Biochemist: How does a binder grip a sheet of greasy side chains and exposed backbone, edged with charges that prefer water? That is the problem on the ATP synthase epsilon chain from the Patescibacteria group.

The target sequence: MASIHLKIITPRKIVIDEEATSVTVPTTEGEISILPRHVHLLTLLTEGIITIKKNASEDSLAIGGGYLETNGKELKILVSRAYHQDEIDEEQTKRAIEEAKKIISEGRDESARHEAASIIRRSLVDMKLLKKKRRHTSL

The starting minibinder, 89 residues long: MEEELEKLRKELRKSDDSSLSKEDRKKIVKELKKLLEELVAKFPEIDEAFKEYFKRMIKAAIHSPKFKAIMIIALEFLLEFLREEEENQ

Predicted complex (target, then binder):
Amino acid sequence: MASIHLKIITPRKIVIDEEATSVTVPTTEGEISILPRHVHLLTLLTEGIITIKKNASEDSLAIGGGYLETNGKELKILVSRAYHQDEIDEEQTKRAIEEAKKIISEGRDESARHEAASIIRRSLVDMKLLKKKRRHTSL
Amino acid sequence: MEEELEKLRKELRKSDDSSLSKEDRKKIVKELKKLLEELVAKFPEIDEAFKEYFKRMIKAAIHSPKFKAIMIIALEFLLEFLREEEENQ
């Protein structure tokens, strides 16, 4: 019956532009769920996983930090990155973690260490999404 | 451009929200809009909706008690994009 028009926007493209029955997002205050007719809300998003429920299906996306605005009819989410579970290469993610650990251990400047820490945080979100549930297309 | 974005991010992390006047905020937003336009000119594949909502977000931040947090998120958008472009070269 009720739906909210969801747009998830990254610098490269609109990743999601569809109707949803609920959207669960990570915030600095914890996970919150946005339903149709939600009161007007502006909030900041943390790195984590967005869950989108549509009729009888559910979709999950890993995101970077972002910004959410809703008036209960439209829900606009602006994030630095957004991708599905099948876009995550587990081996590449493990390699990124190892590379970042190496940078931290080398005692490089603050900028390099900060970037490496960011890579680790992002990679932990990716691994969490991989463990959550795989959408098998068994062949 | 990456250096300029990093410098601005560092300066914002050090500053206190209460120490930034409205004029300071407008100057930071103006600089960030300039950097966005330079990025868009260099990378035309940047989505038009992102550009419009990014500008809306940073403009709205001027009047927000979360100005610093919003500016840092905005800078992360541009920095992450640039870093990915370097890796995909």
């Amino acid at each position: 019956m009720a739906s909210i028009h969801l747009k998830i926007i990254t610098p490269r493209k609109i990743v999601i532009d569809e109707e949803a029955t609920s959207v669960t997002v990570p915030t600095t205050e914890g996970e919150i769920s946005i339903l149709p007719r939600h009161v007007h809300l502006l909030t900041l998003l943390t790195e984590g996983i967005i869950t989108i429920k549509k009729n009888a299906s559910e979709d999950s996306l890993a995101i970077g930090g972002g910004y959410l605005e809703t008036n209960g009819k439209e829900l606009k989410i602006l994030v630095s990155r957004a991708y599905h579970q099948d876009e995550i290469d587990e081996e590449q993610t493990k390699r990124a973690i190892e590379e970042a650990k190496k940078i931290i251990s080398e005692g490089r400047d603050e900028s390099a260490r900060h970037e490496a820490a960011s890579i680790i945080r992002r990679s932990l979100v990716d691994m969490k999404l991989l463990k959550k549930k795989r959408r098998h297309t068994s062949l | 451009m990456e250096e300029e974005l990093e410098k601005l991010r560092k300066e914002l992390r050090k500053s206190d929200d209460s120490s930034l006047s409205k004029e300071d905020r407008k100057k930071i937003v103006k600089e960030l809009k300039k950097l966005l336009e330079e990025l868009v000119a260099k990378f035309p594949e940047i989505d038009e909706a992102f550009k419009e909502y990014f500008k809306r977000m940073i403009k709205a931040a001027i009047h927000s008690p979360k100005f610093k947090a919003i500016m840092i998120i905005a800078l992360e958008f541009l920095l992450e994009f640039l870093r990915e472009e370097e890796e995909n070269q």

Structural biologist: Every structure and outcome here is computed, with the predicted interface judged in place of a measurement. The binder's third and fourth helices lie across target strands carrying Ile9, Leu44, Tyr67 and Leu78. Each step edits the reference, the best design so far.

Biochemist: Is the starting binder improved by I46W with F77T?

Structural biologist: It appears not; predicted binding worsens. Trp46, in a binder loop, settles against target Pro11. But the binder's Phe77, on helix four, covered target Gly66, Leu78, Val79 and Ser80, and threonine keeps only Ser80. Uncovering that patch probably costs more than tryptophan adds.

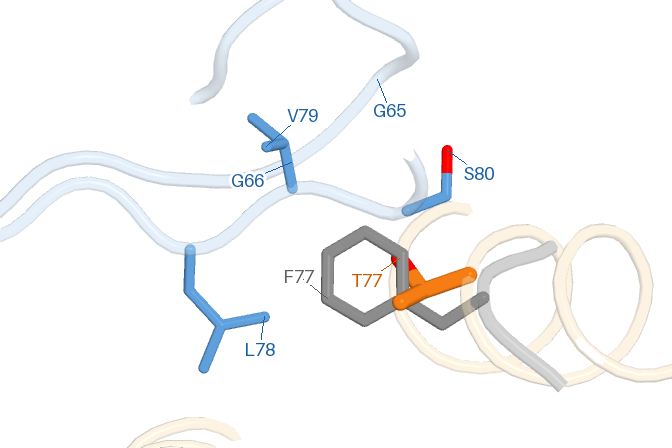
F77T by target Gly66, Leu78 and Ser80, with the old side chain gray, the new orange and the target blue. These views use one predicted model apiece and draw its polar contacts as dashes; only those that persist from model to model count as bonds in the text.

Biochemist: Do E6D, A49P and E80F strengthen binding?

Structural biologist: No, modelled binding gets weaker. Binder position 6 is away from the interface, and Pro49 still meets target Ile14, though proline can strain a helix. Phe80 rests on the target's Ser80 but loses glutamate's hydrogen bond to it and the salt bridge to target Arg122.

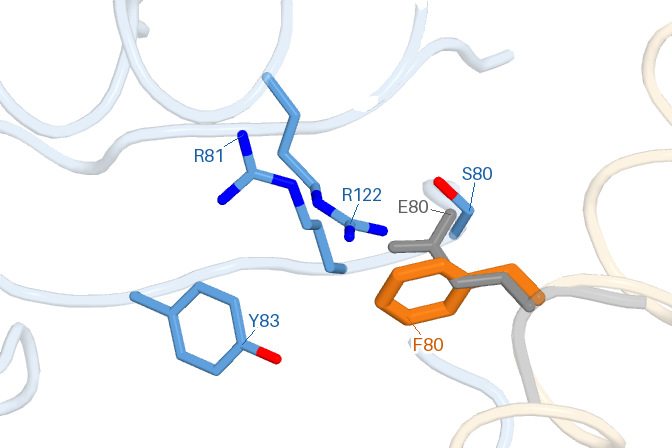
E80F near target Ser80, Arg81 and Arg122.

Biochemist: What verdict would you give F77Q?

Structural biologist: Favourable; predicted binding goes up, and this becomes the reference. Glutamine trades the ring's packing for hydrogen bonds to target Tyr67 and the Leu78 backbone, so the patch seems to welcome a polar partner. Elsewhere, binder Ile73 gains contact with Tyr67, and binder Lys66 hydrogen-bonds to target Thr43.

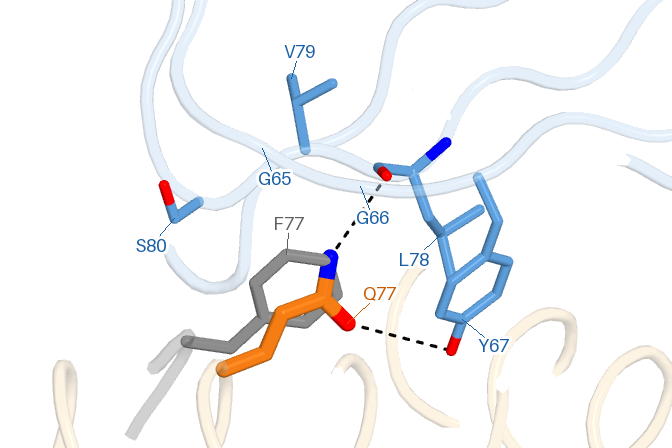
F77Q beside target Tyr67 and Leu78.

Biochemist: Is Q77R with F81I a gain, a loss or neutral?

Structural biologist: A large predicted loss. Arginine gives up glutamine's hydrogen bonds and lies only against target Ser80. A turn along the helix, Ile81 keeps target Pro11 but lets go of Arg12, which the phenylalanine also covered. Either change could be responsible.

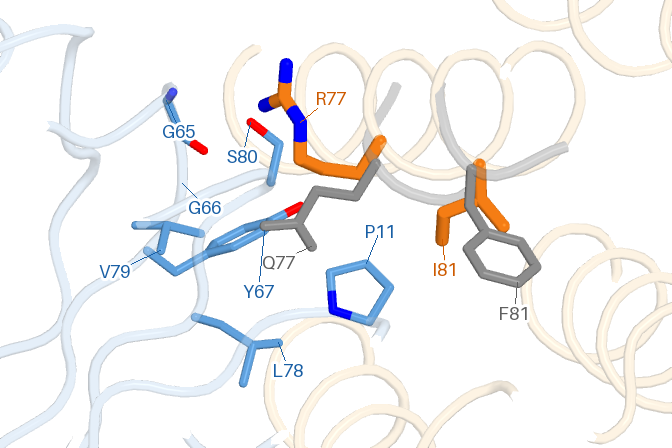
Q77R and F81I around target Pro11, Tyr67, Leu78 and Ser80.

Biochemist: Do E45Y and A61P improve the binder?

Structural biologist: Apparently not; computed binding worsens. Both binder positions only graze the target, 45 near Arg12 and 61 near Leu42. Yet binder Met57, Lys66 and Ile73 lose contacts, which suggests that proline in helix three disturbs how the binder sits.

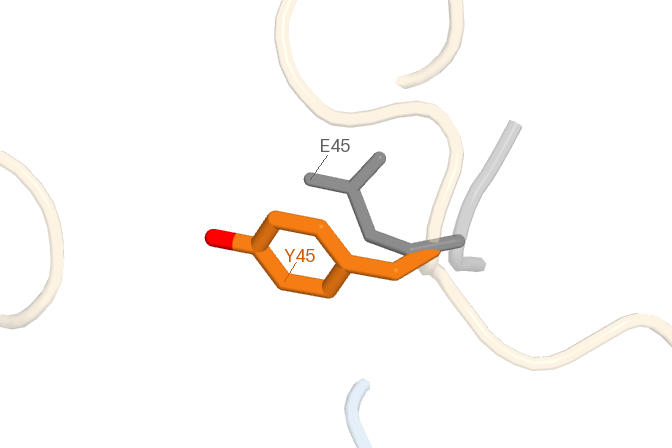
E45Y, with no target residue close enough to draw.

Biochemist: Do K7E, I70Y and Q77M tighten binding?

Structural biologist: Yes, in the prediction, and all are carried forward. The binder's Glu7 makes no lasting contact. On helix four, Ile70 touched target Leu42 and Leu44; tyrosine adds Thr43 and Tyr67, with hydrogen bonds to the Leu42 backbone and, through main chain, to Tyr67. Met77 swaps glutamine's hydrogen bonds for packing across target Gly66, Tyr67, Leu78, Val79 and Ser80. Broader coverage plausibly helps, but the credit cannot be divided.

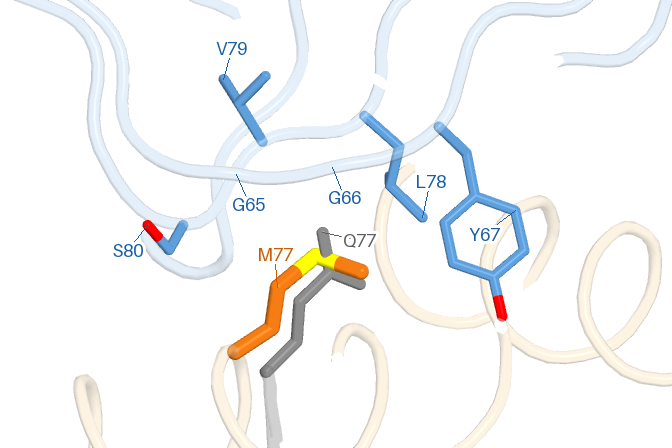
Q77M over target Gly66, Tyr67, Leu78, Val79 and Ser80.

Biochemist: How would you rate R56K with I73L?

Structural biologist: Neutral; predicted binding is flat, so the reference stands. Lysine on helix three loses arginine's salt bridge to target Glu69. Leu73 keeps isoleucine's contacts with target Leu44, Gly66 and Tyr67 and adds Gly65. The effects may be small, or may cancel.

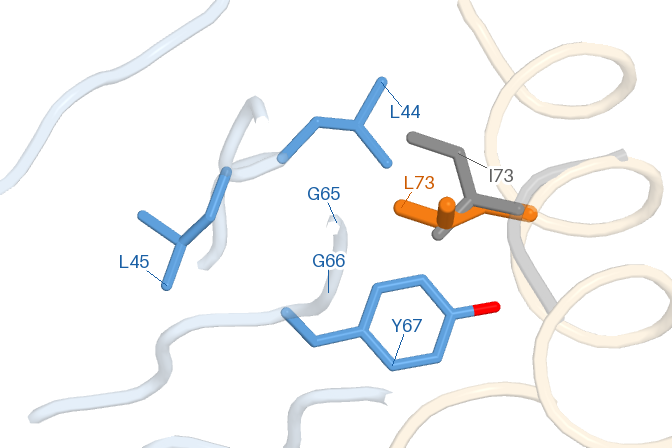
I73L against target Leu44, Gly65, Gly66 and Tyr67.

Biochemist: Gain, loss or neutral for I58F with E80D?

Structural biologist: A loss in the model. Asp80 preserves the hydrogen bond to target Ser80 and the salt bridge, which in this reference goes to Arg81. Phe58, on helix three, loses isoleucine's contact with target Tyr67. That makes the bulky ring the likelier culprit.

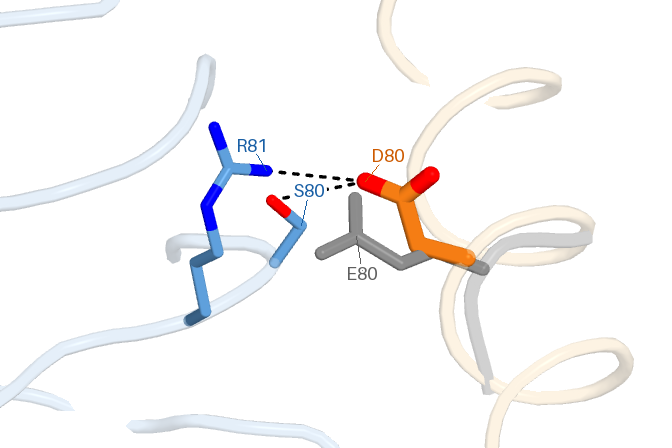
E80D beside target Ser80 and Arg81.

Biochemist: Is the binder improved by Y53E and S64E?

Structural biologist: It appears so in the prediction, and this is the new reference. Tyr53, on helix three, lay against target Ile9 and hydrogen-bonded to Lys76; glutamate gives up Ile9 but forms a salt bridge with that lysine. Glu64, in a binder loop, reaches target Leu42, which serine did not. Charge pairing and added reach may both contribute.

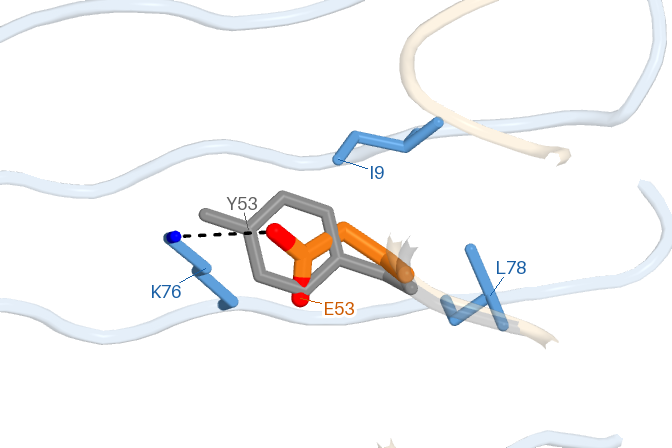
Y53E near target Ile9, Lys76 and Leu78.

Biochemist: Do I58F, A69P and E80M strengthen binding?

Structural biologist: No, predicted binding gets much weaker. Phe58 again abandons target Tyr67. Pro69 touches target Leu44 but puts a proline in helix four. Met80 lies against target Ser80 and Arg122, unable to replace glutamate's hydrogen bond or its salt bridge to Arg81. These costs probably accumulate.

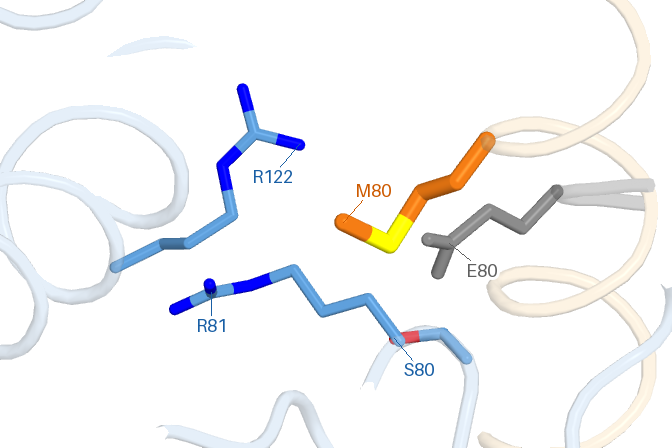
E80M near target Ser80, Arg81 and Arg122.

Biochemist: Your verdict on A49E with R83K?

Structural biologist: Neutral; computed binding is level, and neither is kept. Glu49 retains alanine's packing on target Ile9 and Ile14 and adds a salt bridge to target Lys7. Binder position 83 stays clear of the target. Perhaps the new pair barely repays the cost of leaving water.

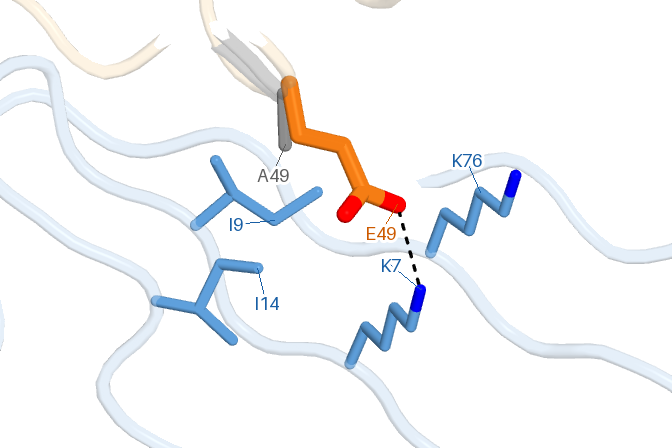
A49E among target Lys7, Ile9 and Ile14.

Biochemist: How would you label R9Q with F54L?

Structural biologist: Neutral in the model, so the reference holds. Binder position 9, on helix one, is off the interface. Leu54 meets target Leu78 as phenylalanine did, suggesting that this spot can do without an aromatic ring.

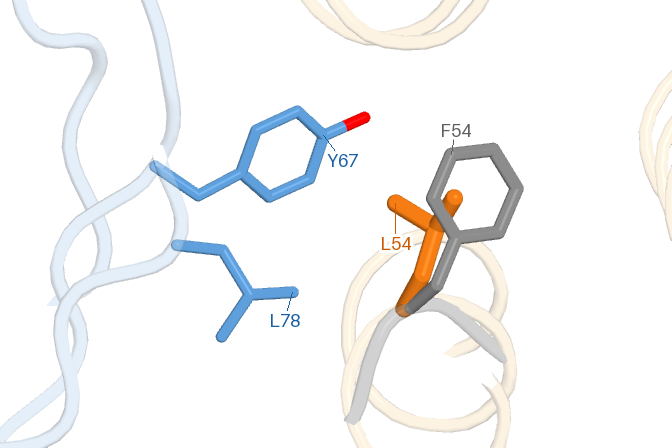
F54L near target Tyr67 and Leu78.

Biochemist: Is F54H with R56N an improvement?

Structural biologist: It seems not; predicted binding worsens. The more polar histidine only brushes target Leu78, and asparagine loses the salt bridge to target Glu69. Binder Ile58, Tyr70 and Ala74 also lose interactions with Tyr67. Since Lys56 gave up that bridge without evident harm, I suspect the histidine more.

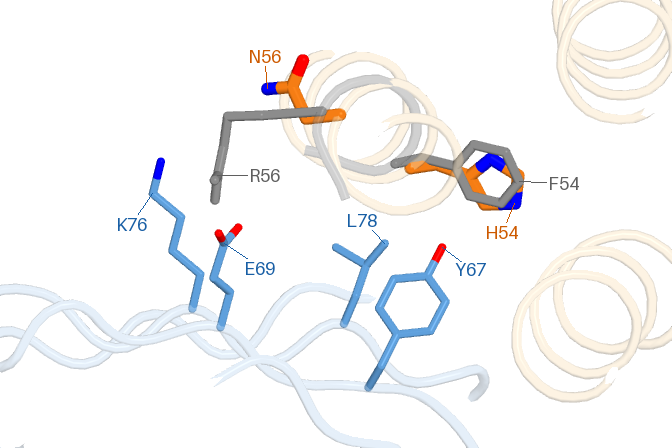
F54H and R56N near target Tyr67, Glu69, Lys76 and Leu78.

Biochemist: Do E64D and M77Q strengthen binding?

Structural biologist: No, modelled binding falls. The shorter Asp64 hardly reaches target Leu42. Gln77 hydrogen-bonds to the backbone of target Gly65 and Leu78 but surrenders most of methionine's packing. Glutamine beat phenylalanine earlier; here it faces a different rival in a changed binder, and Asp64 may share the blame.

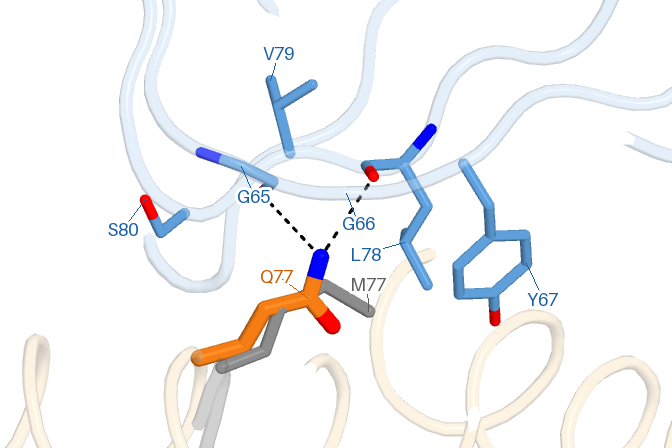
M77Q by target Gly65, Leu78 and Ser80.

Biochemist: What is the verdict on F50L with M77I?

Structural biologist: Strongly unfavourable; predicted binding drops sharply. Phe50, on helix three, spans target Ile9, Thr10, Pro11 and Leu78; leucine loses Thr10 and Leu78 while picking up Lys13. Branched Ile77 gains target Pro11 but leaves Gly66 and Tyr67. Both replacements are greasy, so shape seems to matter.

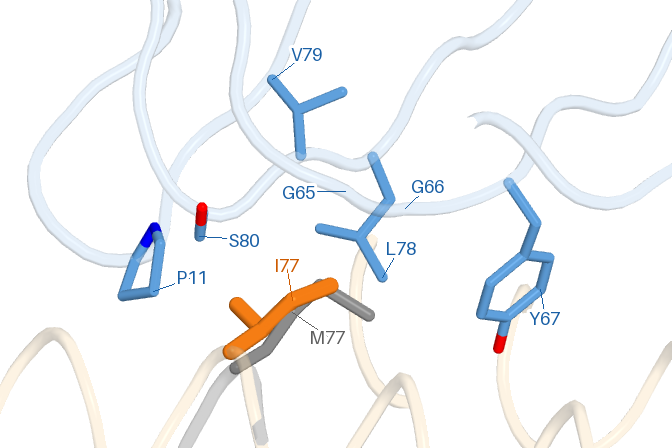
M77I among target Pro11, Gly66, Tyr67 and Leu78.

Biochemist: Is K66M a gain, a loss or neutral?

Structural biologist: Neutral by prediction, and it is not adopted. The binder's loop lysine paired with target Glu29, whereas methionine finds no stable partner. That salt bridge evidently adds little, perhaps because water competes for both charges.

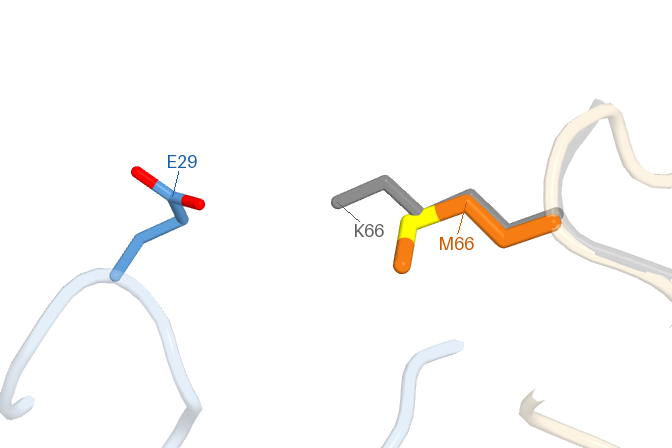
K66M near target Glu29.

Biochemist: Is the binder improved by A49D, Y70L and E80L?

Structural biologist: Apparently not; computed binding worsens. Asp49 pairs with target Lys7 but leaves Ile9. Leu70 keeps target Leu44 and Tyr67, losing Leu42, Thr43 and tyrosine's hydrogen bonds. Leu80 forfeits the polar links to target Ser80 and Arg81. Any of these could contribute.

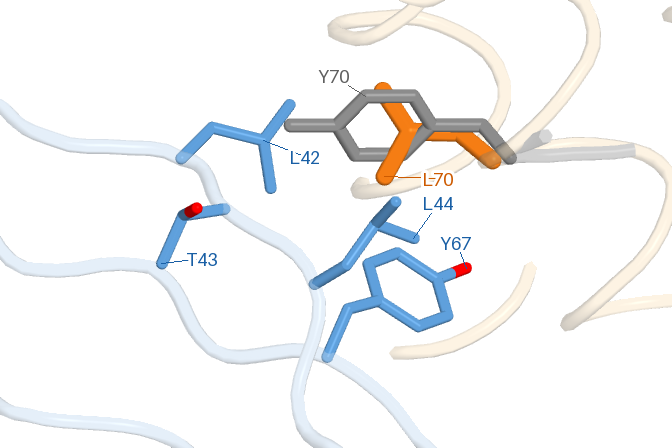
Y70L beside target Leu42, Thr43, Leu44 and Tyr67.

Biochemist: Does E64Q strengthen binding?

Structural biologist: No, predicted binding stays about the same, and so does the reference. Glutamine rests on target Leu42 just as glutamate does. Together with aspartate's poor reach, this suggests that length matters more than charge here.

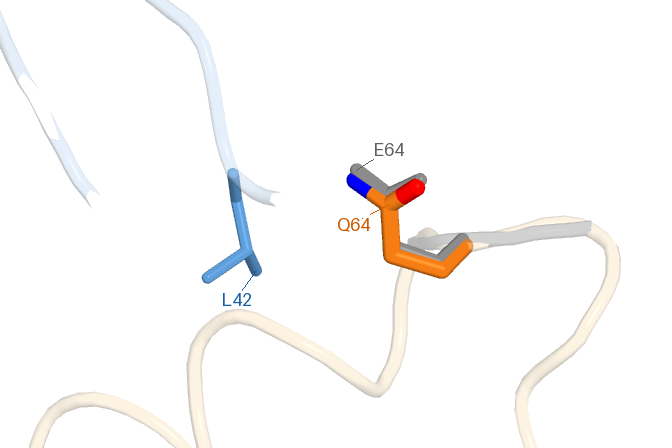
E64Q against target Leu42.

Biochemist: What verdict for F50A, Y70F and E85A?

Structural biologist: Unfavourable; modelled binding goes down. Ala50 retains only target Pro11. Phe70 keeps tyrosine's packing but, lacking the hydroxyl, loses the hydrogen bond to the Leu42 backbone. Ala85 drops its salt bridge to target Arg12, as does binder Glu84, although binder Glu45 gains one. The hydroxyl's own worth remains unresolved.

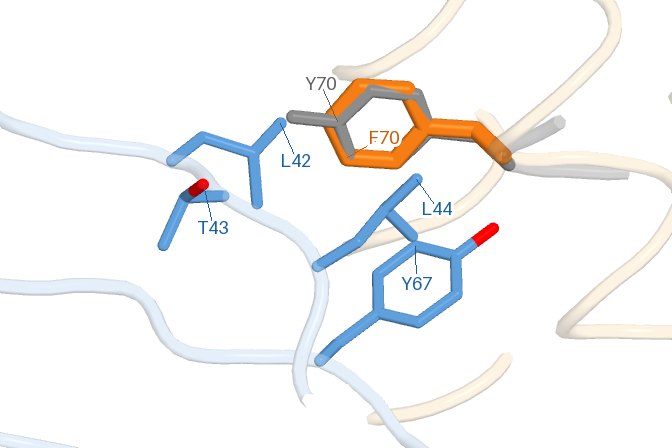
Y70F beside target Leu42, Thr43, Leu44 and Tyr67.

Biochemist: Which design comes out best overall?

Structural biologist: The one carrying K7E, Y53E, S64E, I70Y and F77M, the last reached by way of glutamine. It is predicted to bind far better than the start, with a confidently modelled interface.

Its sequence: MEEELEELRKELRKSDDSSLSKEDRKKIVKELKKLLEELVAKFPEIDEAFKEEFKRMIKAAIHEPKFKAYMIIALEMLLEFLREEEENQ

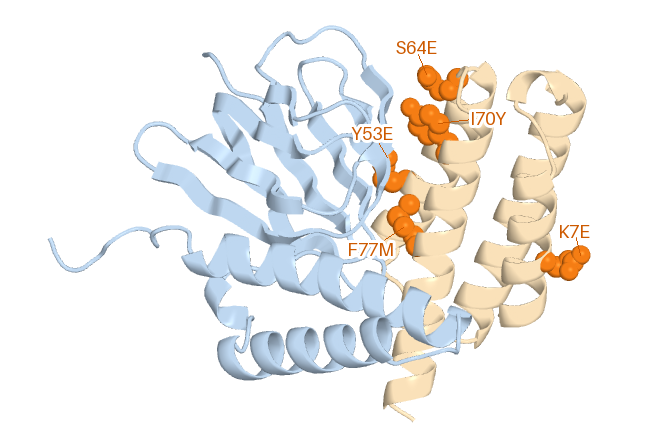
The whole final complex, target pale blue and binder pale orange, with side chains that differ from the start as orange spheres.

Biochemist: So what does this target want from a binder?

Structural biologist: The predictions favour broad, well-fitted cover of its strands. On the binder, that means an aromatic ring at 50 over target Ile9 and Pro11, tyrosine at 70 along Leu42 to Leu44, and flexible methionine at 77 between Tyr67 and Leu78. Nonpolar side chains at 54, 58, 73 and 81 complete the surface, and a longer side chain at 64 reaches Leu42.

Around the edge, they favour binder glutamates: 53 facing target Lys76, 80 facing Ser80 and Arg81, and 84 and 85 facing Arg12. Salt bridges from binder positions 49 and 66 seem to add little.

Most edits came in groups, so the warnings are inferences: avoid prolines in the contacting helices, shrinking 50 or 70, a ring at 58, a greasy residue at 80, and arginine, threonine or isoleucine at 77.